# Substitutions in a nanobody directed at a halobacterial DNA polymerase beta domain protein

The target was a DNA polymerase beta domain protein region from Halobacteria.

Target sequence: MFQAPVRAFVHRVRESVEEADAIEGLVGIVVFGSVARGTADRGSDIDLFVVVDGDRTTARRLVTDVVGDLRGQRFDGDRFDFEPYVESAASAKRAREKLQEVFEEGLTVYGDDQLQSIRKAVFADE

Starting nanobody (VHH), numbered sequentially along the chain: DVQLQASGGGSVQAGGSLRLSCVASQNISSIPILGWYRQVPGSQRERVALILGSYIEYAGSVEGRFTISRDNAKNSIYLQMNNLKPEDSAVYYCRAKWGSDYWGQGTQVTVSS

Here is the predicted structure of the unmutated complex.
């Protein structure tokens, strides 16, 4: 049910990040919330955590535009609501409690080596 | 397929202005990636300006002098080029990406010192 819209989100965000020079790279995308727990229904939002290496404000703008485009699309006849959360790698530590939740329950759908470093840092002292 | 027709090039003296236009064969309101590129013979094509949804970006060499815009009602993309320099001389190509890349045929800009 959620695989196609999640793949579209990942593809579109990767494409946008690759075009914008203000963002050095896409670090990771993690699906969390009810979709990751397996309790989602047709009315559920798709919760997505996006980490970039680069300007967070630009990344939020790009992701907001992607969500706007995808909201107008059908996936096997259905439309989906996306709830993105966007952080830079540099600022990820300030959201430590949220990131622990995201990494514990979430499904990584895109990630590079920097995402693993962030994961380790979030759970440091454990 | 999206077809793009570029126009507005010409010869101008340094310090002058030109406005390039690019007309698309389809509605551009939903095309996520639009841009202008330029190429000097023997060199790689370089990006001059990008529209990425609501985000706009310029090459450092043209920032403050060039302005990219779109007019969805006319299915058109523009490049306003002010304070032109001889190093801006090139063939300018418009670009639209919607899955595949689509390119205009190019329009020549020549800036004399």
């Amino acid at each position: 049910m959620f695989q196609a819209p999640v793949r579209a989100f990942v593809h579109r965000v990767r494409e946008s990040v690759e075009e914008a020079d203000a963002i050095e790279g896409l670090v990771g995308i993690v699906v969390f919330g009810s979709v990751a727990r397996g309790t989602a229904d047709r009315g559920s939002d798709i919760d997505l955590f996006v980490v970039v290496d680069g300007d967070r404000t630009t990344a939020r703008r790009l992701v907001t535009d992607v969500v706007g485009d995808l909201r107008g699309q059908r996936f096997d006849g259905d439309r989906f609501d996306f709830e993105p959360y966007v952080e830079s790698a540099a600022s990820a530590k300030r959201a430590r409690e949220k990131l622990q939740e995201v990494f514990e329950e979430g499904l990584t759908v895109y990630g590079d080596d920097q995402l693993q470093s962030i994961r380790k840092a979030v759970f440091a002292d454990e | 397929d999206v077809q793009l027709q570029a126009s507005g090039g010409g010869s101008v003296q340094a310090g002058g202005s030109l406005r390039l236009s690019c007309v698309a064969s389809q509605n551009i309101s939903s095309i996520p990636i639009l841009g202008w590129y330029r190429q000097v013979p023997g060199s790689q094509r370089e990006r001059v300006a990008l529209i990425l949804g609501s985000y706009i970006e310029y090459a450092g060499s043209v920032e403050g002098r060039f302005t990219i815009s779109r007019d969805n009602a006319k299915n058109s993309i523009y490049l306003q080029m002010n304070n032109l320099k001889p190093e801006d001389s090139a063939v300018y190509y418009c670009r639209a990406k919607w899955g595949s890349d689509y390119w205009g045929q190019g329009t020549q800009v020549t800036v004399s010192s």

All structures and effects described here were predicted, and none rests on a binding measurement.

## S54H/Y55V

In CDR2 of the starting design, the initial reference, Ser54 hydrogen-bonded to target Asp65 through both backbone and side chain, while Tyr55 packed against target Thr58, Arg61 and Leu62. Where S54H/Y55V was introduced, predicted affinity slipped, and the reference was kept. The variant could not be placed reliably on the target. Histidine may have fitted the serine site poorly, or valine may have been too short to reach the target helix.

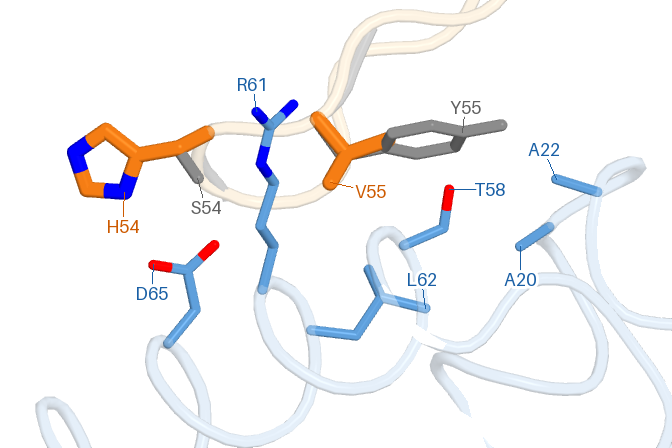
S54H/Y55V near target Thr58, Arg61, Leu62 and Asp65, with old side chains in gray, new ones in orange and target residues in blue. Here and below, any dashes link polar atoms that lie close in one sampled model; the text counts only contacts that most of the models share.

## I33Y/S54N

Ile33 in CDR1 rested against target Glu15 and Glu19, and Ser54 bonded to target Asp65. I33Y/S54N was predicted to be strongly affinity-reducing and was discarded. No dependable binding geometry emerged. Both new side chains were larger, so crowding at either site was possible.

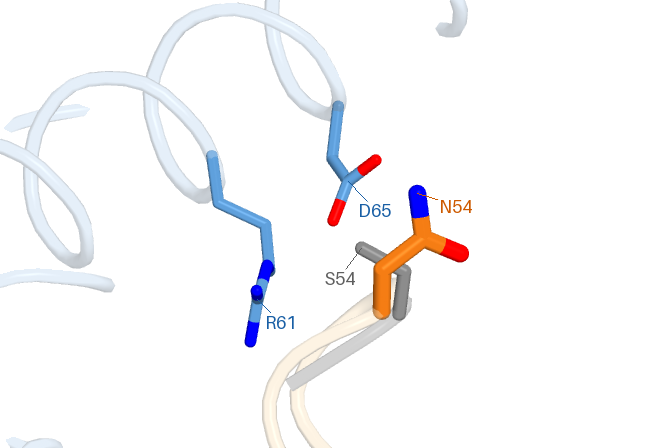
S54N near target Arg61 and Asp65, with the variant superimposed on the reference pose.

## P32H/Y55N

Pro32 in CDR1 touched target Arg12, and Tyr55 lay against target Thr58, Arg61 and Leu62. The complex bearing P32H/Y55N was likely looser than the reference, which remained in place. Its arrangement was uncertain. Polar asparagine would be expected to cover Leu62 poorly, although histidine may also have contributed.

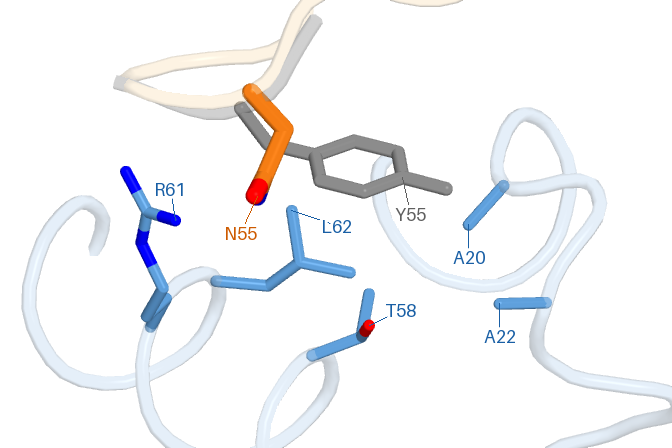
Y55N near target Thr58, Arg61 and Leu62.

## L52F/S54Y

Leu52 in CDR2 packed against target Glu19, Ala20 and Leu62, close to the bonds between Ser54 and target Asp65. For the L52F/S54Y variant, predicted affinity declined sharply, and the pair was rejected. The position of the binder was unresolved. The added aromatic rings may have overfilled a closely fitting part of the interface.

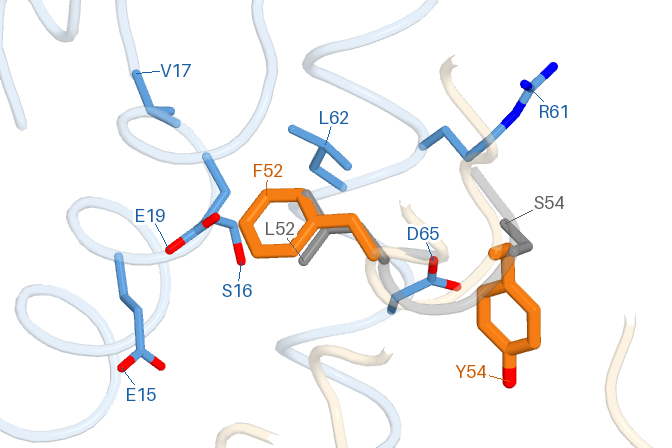
L52F/S54Y near target Glu19, Leu62 and Asp65, with the variant overlaid on the reference pose.

## L50K

Leu50 in CDR2 lay against target Glu19. Our calculations indicated that L50K strongly disfavored complex formation, so leucine was retained. No credible pose was obtained. Although lysine might seem suited to a glutamate, binder Arg47 and Arg95 already formed salt bridges with Glu19. Another positive charge probably offered little in return for the lost nonpolar packing.

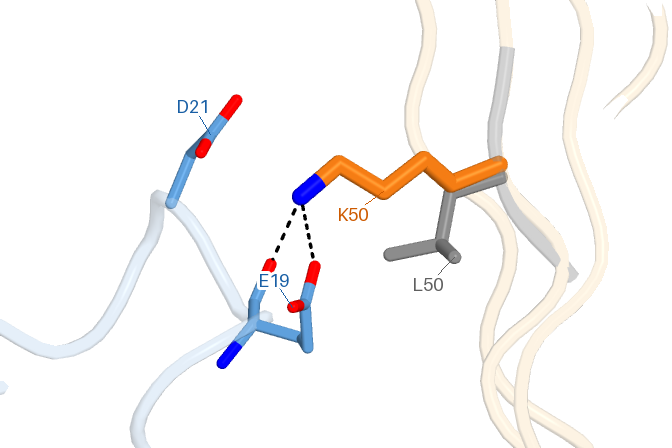
L50K near target Glu19 and Asp21.

## L50S/S54D

Leu50 contacted target Glu19, and Ser54 hydrogen-bonded to target Asp65. Following L50S/S54D, the complex showed severely impaired predicted binding, and the reference stood. The variant had no well-defined placement. Serine would offer less packing surface than leucine, and aspartate would bring a negative charge up to Asp65; either could explain the loss.

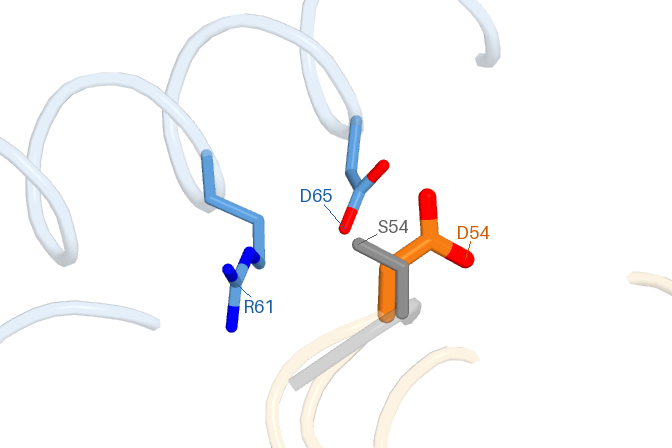
S54D near target Arg61 and Asp65, with the variant superimposed on the reference pose.

## P32K/D101S

Pro32 touched target Arg12, whereas Asp101 in CDR3 had no persistent contact with the target. Where P32K/D101S was introduced, predicted affinity fell steeply, and neither substitution was kept. Without a trustworthy pose, the cause was unclear. Lysine may have been repelled by Arg12, or Asp101 may have helped to shape its own loop.

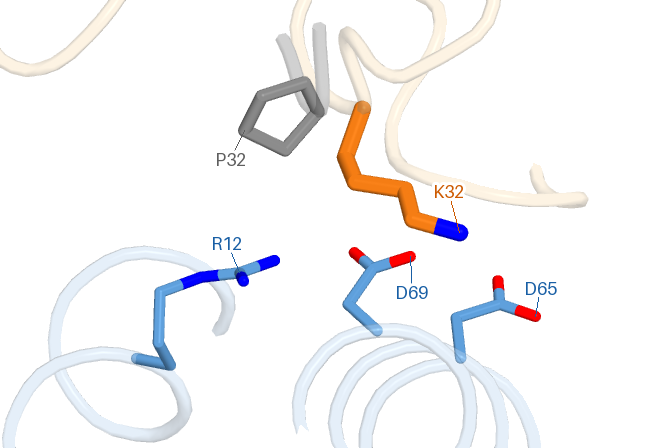
P32K near target Arg12, Asp65 and Asp69, with the variant overlaid on the reference pose.

## G53Y/K97R

Gly53 in CDR2 only grazed target Asp65, and Lys97 in CDR3 formed a salt bridge with target Glu15. G53Y/K97R was predicted to be affinity-enhancing, and this variant became the reference.

Tyr53 packed against target Asp65, Val66 and Asp69, and Arg97 formed salt bridges with target Glu15, Glu18 and Glu19. The Ser54 backbone gained a hydrogen bond to target Arg61, while Pro32 lost contact with target Arg12. The ring probably covered surface that glycine had left bare, and the broad guanidinium group could span the clustered glutamates. Their separate contributions were not established.

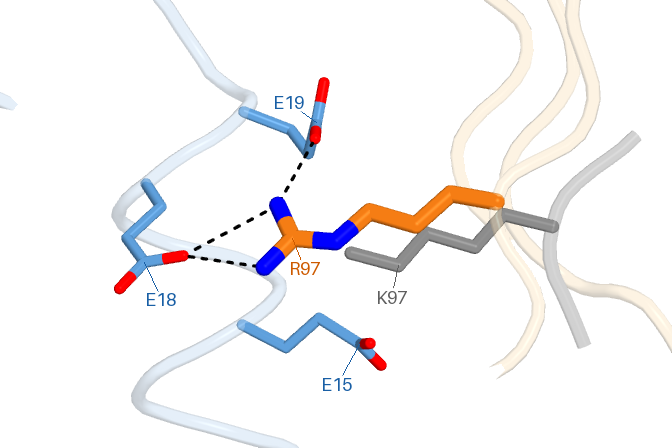
K97R near target Glu15, Glu18 and Glu19.

## Y55L

In the new reference, Tyr55 packed against target Thr58 and Leu62. The complex bearing Y55L was likely tighter than the reference, and the substitution was carried forward. Leu55 contacted target Arg61 and Leu62, and Leu52 gained packing against target Glu19. Leucine probably fitted well between Leu62 and the aliphatic stem of Arg61, suggesting that this site needed neither a ring nor a hydroxyl.

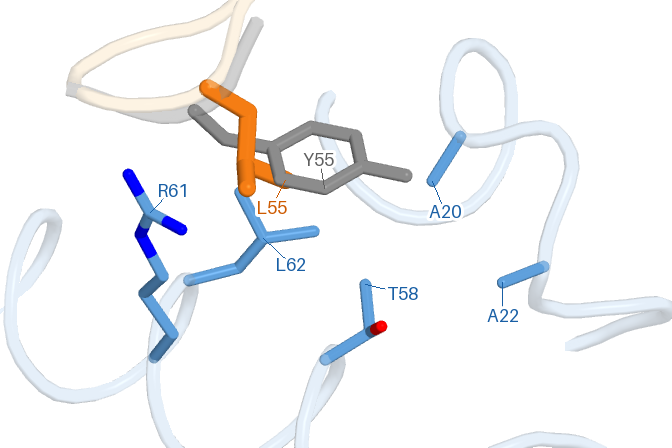
Y55L near target Thr58, Arg61 and Leu62.

## L52S

Leu52 now contacted target Ser16, Glu19, Ala20 and Leu62. For the L52S variant, predicted affinity declined sharply, and leucine was kept. No reliable complex was modelled. Leu52 bridged two helical stretches of the target, and a small polar replacement probably left a gap between them.

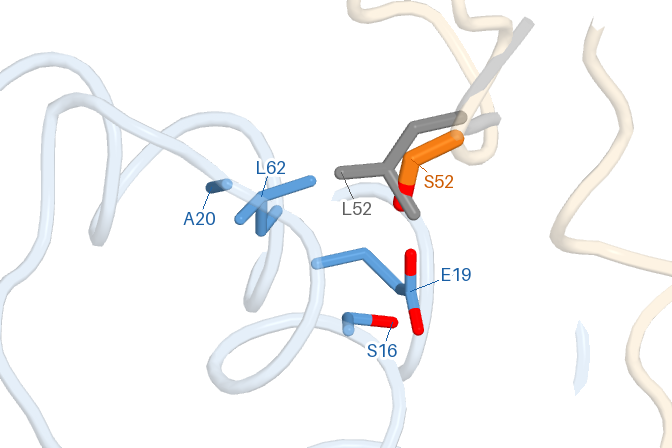
L52S near target Ser16, Glu19, Ala20 and Leu62.

## I33R/L55P

Ile33 rested on target Glu19, and Leu55 on target Arg61 and Leu62. Our calculations indicated that I33R/L55P strongly disfavored complex formation, leaving the reference unchanged. The binding mode was indeterminate. Proline may have distorted CDR2, or arginine may have crowded the basic binder residues already gathered around Glu19.

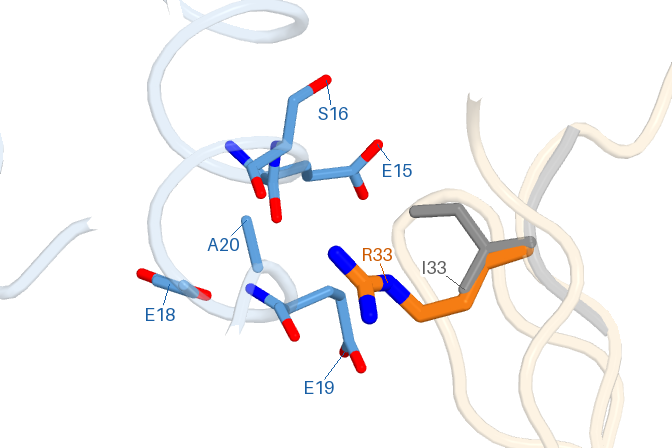
I33R near target Glu15, Glu18 and Glu19, with the variant superimposed on the reference pose.

## Y53S/S54G

Tyr53 covered target Asp65, Val66 and Asp69, while Ser54 hydrogen-bonded to target Arg61 and Asp65. Following Y53S/S54G, predicted binding was greatly impaired, and the variant was dropped. It adopted no convincing pose. Removing both the ring and the neighboring serine hydroxyl plausibly cost CDR2 much of its hold on this helix.

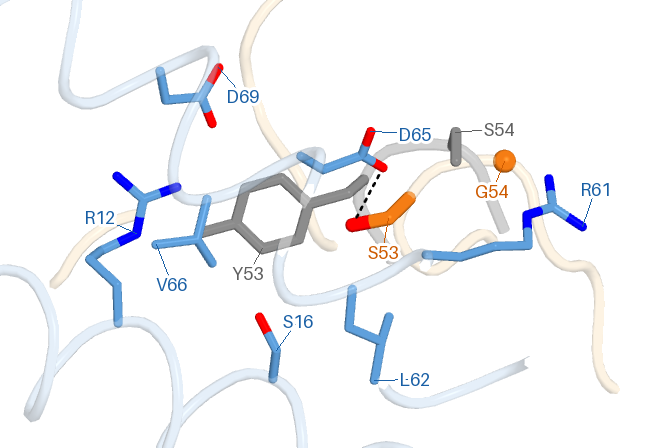
Y53S/S54G near target Arg61, Asp65, Val66 and Asp69.

## P32S/W98R

Pro32 no longer made a consistent target contact, and Trp98 in CDR3 packed against target Arg12. Where P32S/W98R was introduced, predicted affinity climbed, and the variant became the reference.

Ser32 hydrogen-bonded to target Asp69, whereas Arg98 only brushed target Glu15. Tyr53 gained packing against target Ser16 and Leu62, and framework Arg47 lost its salt bridge with target Asp21. The new hydrogen bond and the reseated tyrosine may explain the gain, perhaps aided by added positive charge near an acidic surface. Neither substitution was tested alone.

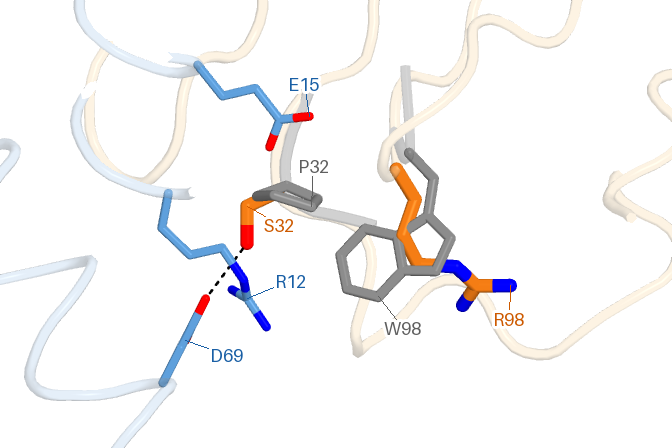
P32S/W98R near target Arg12, Glu15 and Asp69.

## L50H/Y53V

Leu50 contacted target Glu19, and Tyr53 spanned target Ser16, Leu62, Asp65 and Val66. L50H/Y53V was predicted to be affinity-reducing and was not adopted.

His50 still touched Glu19, but Val53 reached only Asp65. Binder Arg47 lost its bonds to Glu19 and regained its salt bridge with target Asp21, while Ser32 switched from target Asp69 to Arg12. The smaller footprint at position 53 and the disturbance around Glu19 were both plausible causes.

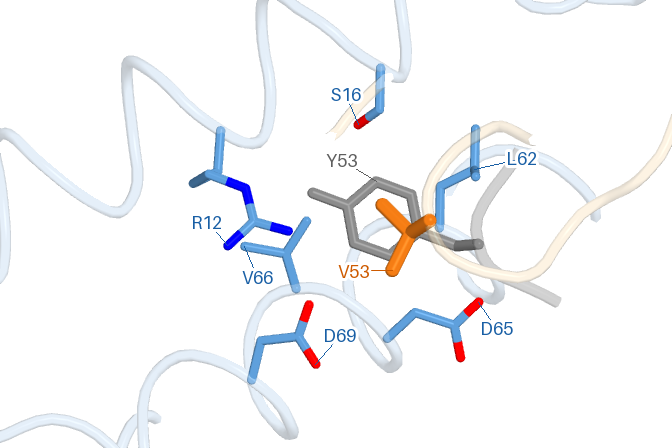
Y53V near target Ser16, Leu62, Asp65 and Val66.

## L55G/R98H

Leu55 packed against target Arg61 and Leu62, and Arg98 lay just within reach of target Glu15. The complex bearing L55G/R98H was likely much looser than the reference, which was retained. Its geometry could not be assigned with confidence. Glycine would remove the leucine packing and make the loop more flexible, although loss of the arginine charge may also have mattered.

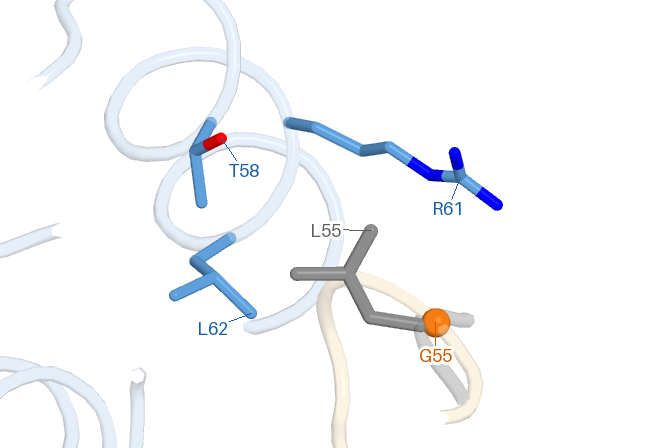
L55G near target Thr58, Arg61 and Leu62, with the variant overlaid on the reference pose.

## Y53R/L55F

Tyr53 lay across target Ser16, Leu62, Asp65 and Val66, and Leu55 against target Arg61 and Leu62. For the Y53R/L55F variant, predicted affinity declined steeply, and both substitutions were rejected.

Arg53 kept much of the packing, hydrogen-bonded to Ser16 and formed a salt bridge with target Asp69, but it also approached the like-charged target Arg12. Phe55 contacted target Thr58, Arg61 and Leu62. Elsewhere, Ser32 lost its bond to Asp69, Leu50 its contact with target Glu19, and Ser54 its backbone bond to Arg61. Repulsion and these indirect losses may have outweighed the new interactions.

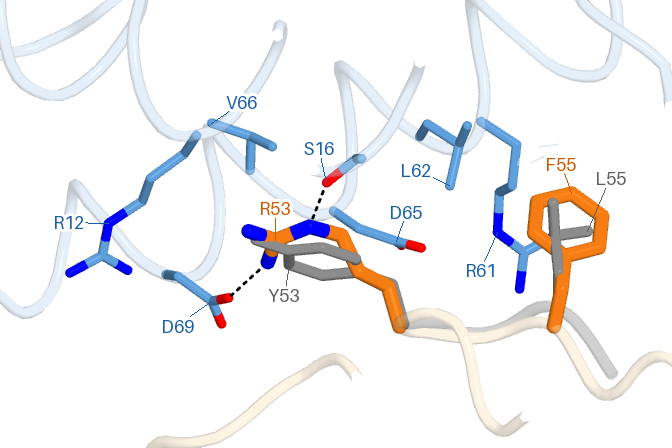
Y53R/L55F near target Arg12, Ser16, Arg61, Leu62 and Asp69.

## S32K/Y53G

Ser32 hydrogen-bonded to target Asp69, beside the patch covered by Tyr53 at target Ser16, Leu62, Asp65 and Val66. Our calculations indicated that S32K/Y53G strongly disfavored complex formation, and the reference was kept.

Lys32 formed a salt bridge with Asp69, and Arg47 regained one with target Asp21, but Gly53 scarcely reached Asp65. Hydrogen bonds from Ser54 to target Arg61 and from the Gly99 backbone to target Glu15 disappeared. The added ion pairs apparently could not compensate for these losses and the missing ring.

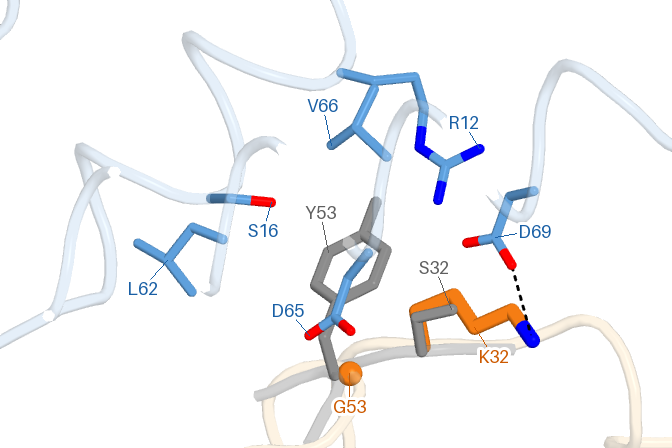
S32K/Y53G near target Ser16, Leu62, Asp65, Val66 and Asp69.

## Y53G/R97K

Tyr53 packed against target Ser16, Leu62, Asp65 and Val66, and Arg97 paired with target Glu15, Glu18 and Glu19. Following Y53G/R97K, which restored the starting residues at both positions, predicted binding was greatly impaired, and the reference stood.

Gly53 made only marginal contact with Asp65. Lys97 still packed against Glu15 but formed a salt bridge with Glu19 alone. Ser32 lost its bond to target Asp69, Leu50 its packing on Glu19, and Ser54 a bond to target Arg61. Tyr53 and Arg97, as a pair, thus appeared to support neighboring contacts as well as their own.

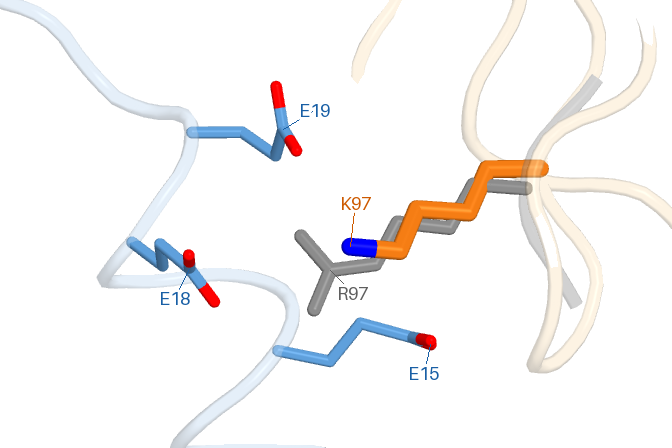
R97K near target Glu15, Glu18 and Glu19.

## Final design and preferences of the target

The best design carried P32S/G53Y/Y55L/K97R/W98R. It was predicted to bind far better than the starting nanobody, and its interface was modelled with confidence.

Final sequence: DVQLQASGGGSVQAGGSLRLSCVASQNISSISILGWYRQVPGSQRERVALILYSLIEYAGSVEGRFTISRDNAKNSIYLQMNNLKPEDSAVYYCRARRGSDYWGQGTQVTVSS

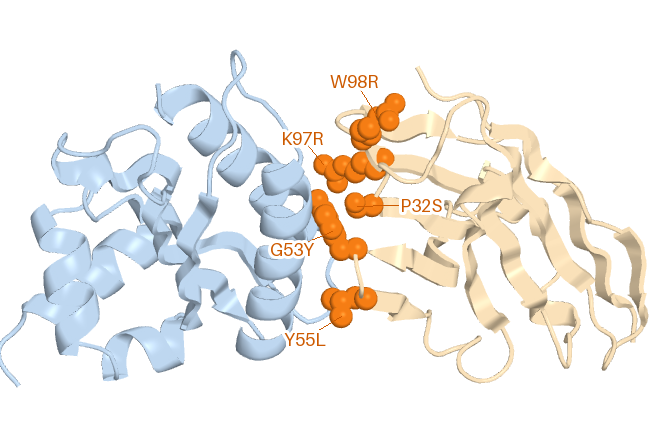
The whole final complex, with the target in pale blue, the binder in pale orange and side chains that differ from the start as orange spheres.

The predictions favored close CDR2 packing across the target helices bearing Ser16 and Leu62. This came from leucine at binder position 52, a broad, uncharged ring at 53, and leucine at 55 against target Arg61 and Leu62. Small hydrogen-bonding residues suited the polar sites nearby, with Ser54 engaging target Arg61 and Asp65, and Ser32 engaging target Asp69. At the acidic cluster of target Glu15, Glu18 and Glu19, the favored arrangement combined salt bridges from binder Arg47, Arg95 and Arg97 with nonpolar packing from Ile33 and Leu50.

The calculations argued against lysine at binder position 50 and serine at 52, each tested alone. Evidence from paired substitutions was less specific, but it disfavored replacing Ile33 or Ser54, shrinking Tyr53, or placing short or polar residues at 55. Variants with lysine at 32 or arginine at 53 also fared poorly, even when they gained a salt bridge. On this acidic surface, the predictions favored positive charge chiefly where it left the packing intact.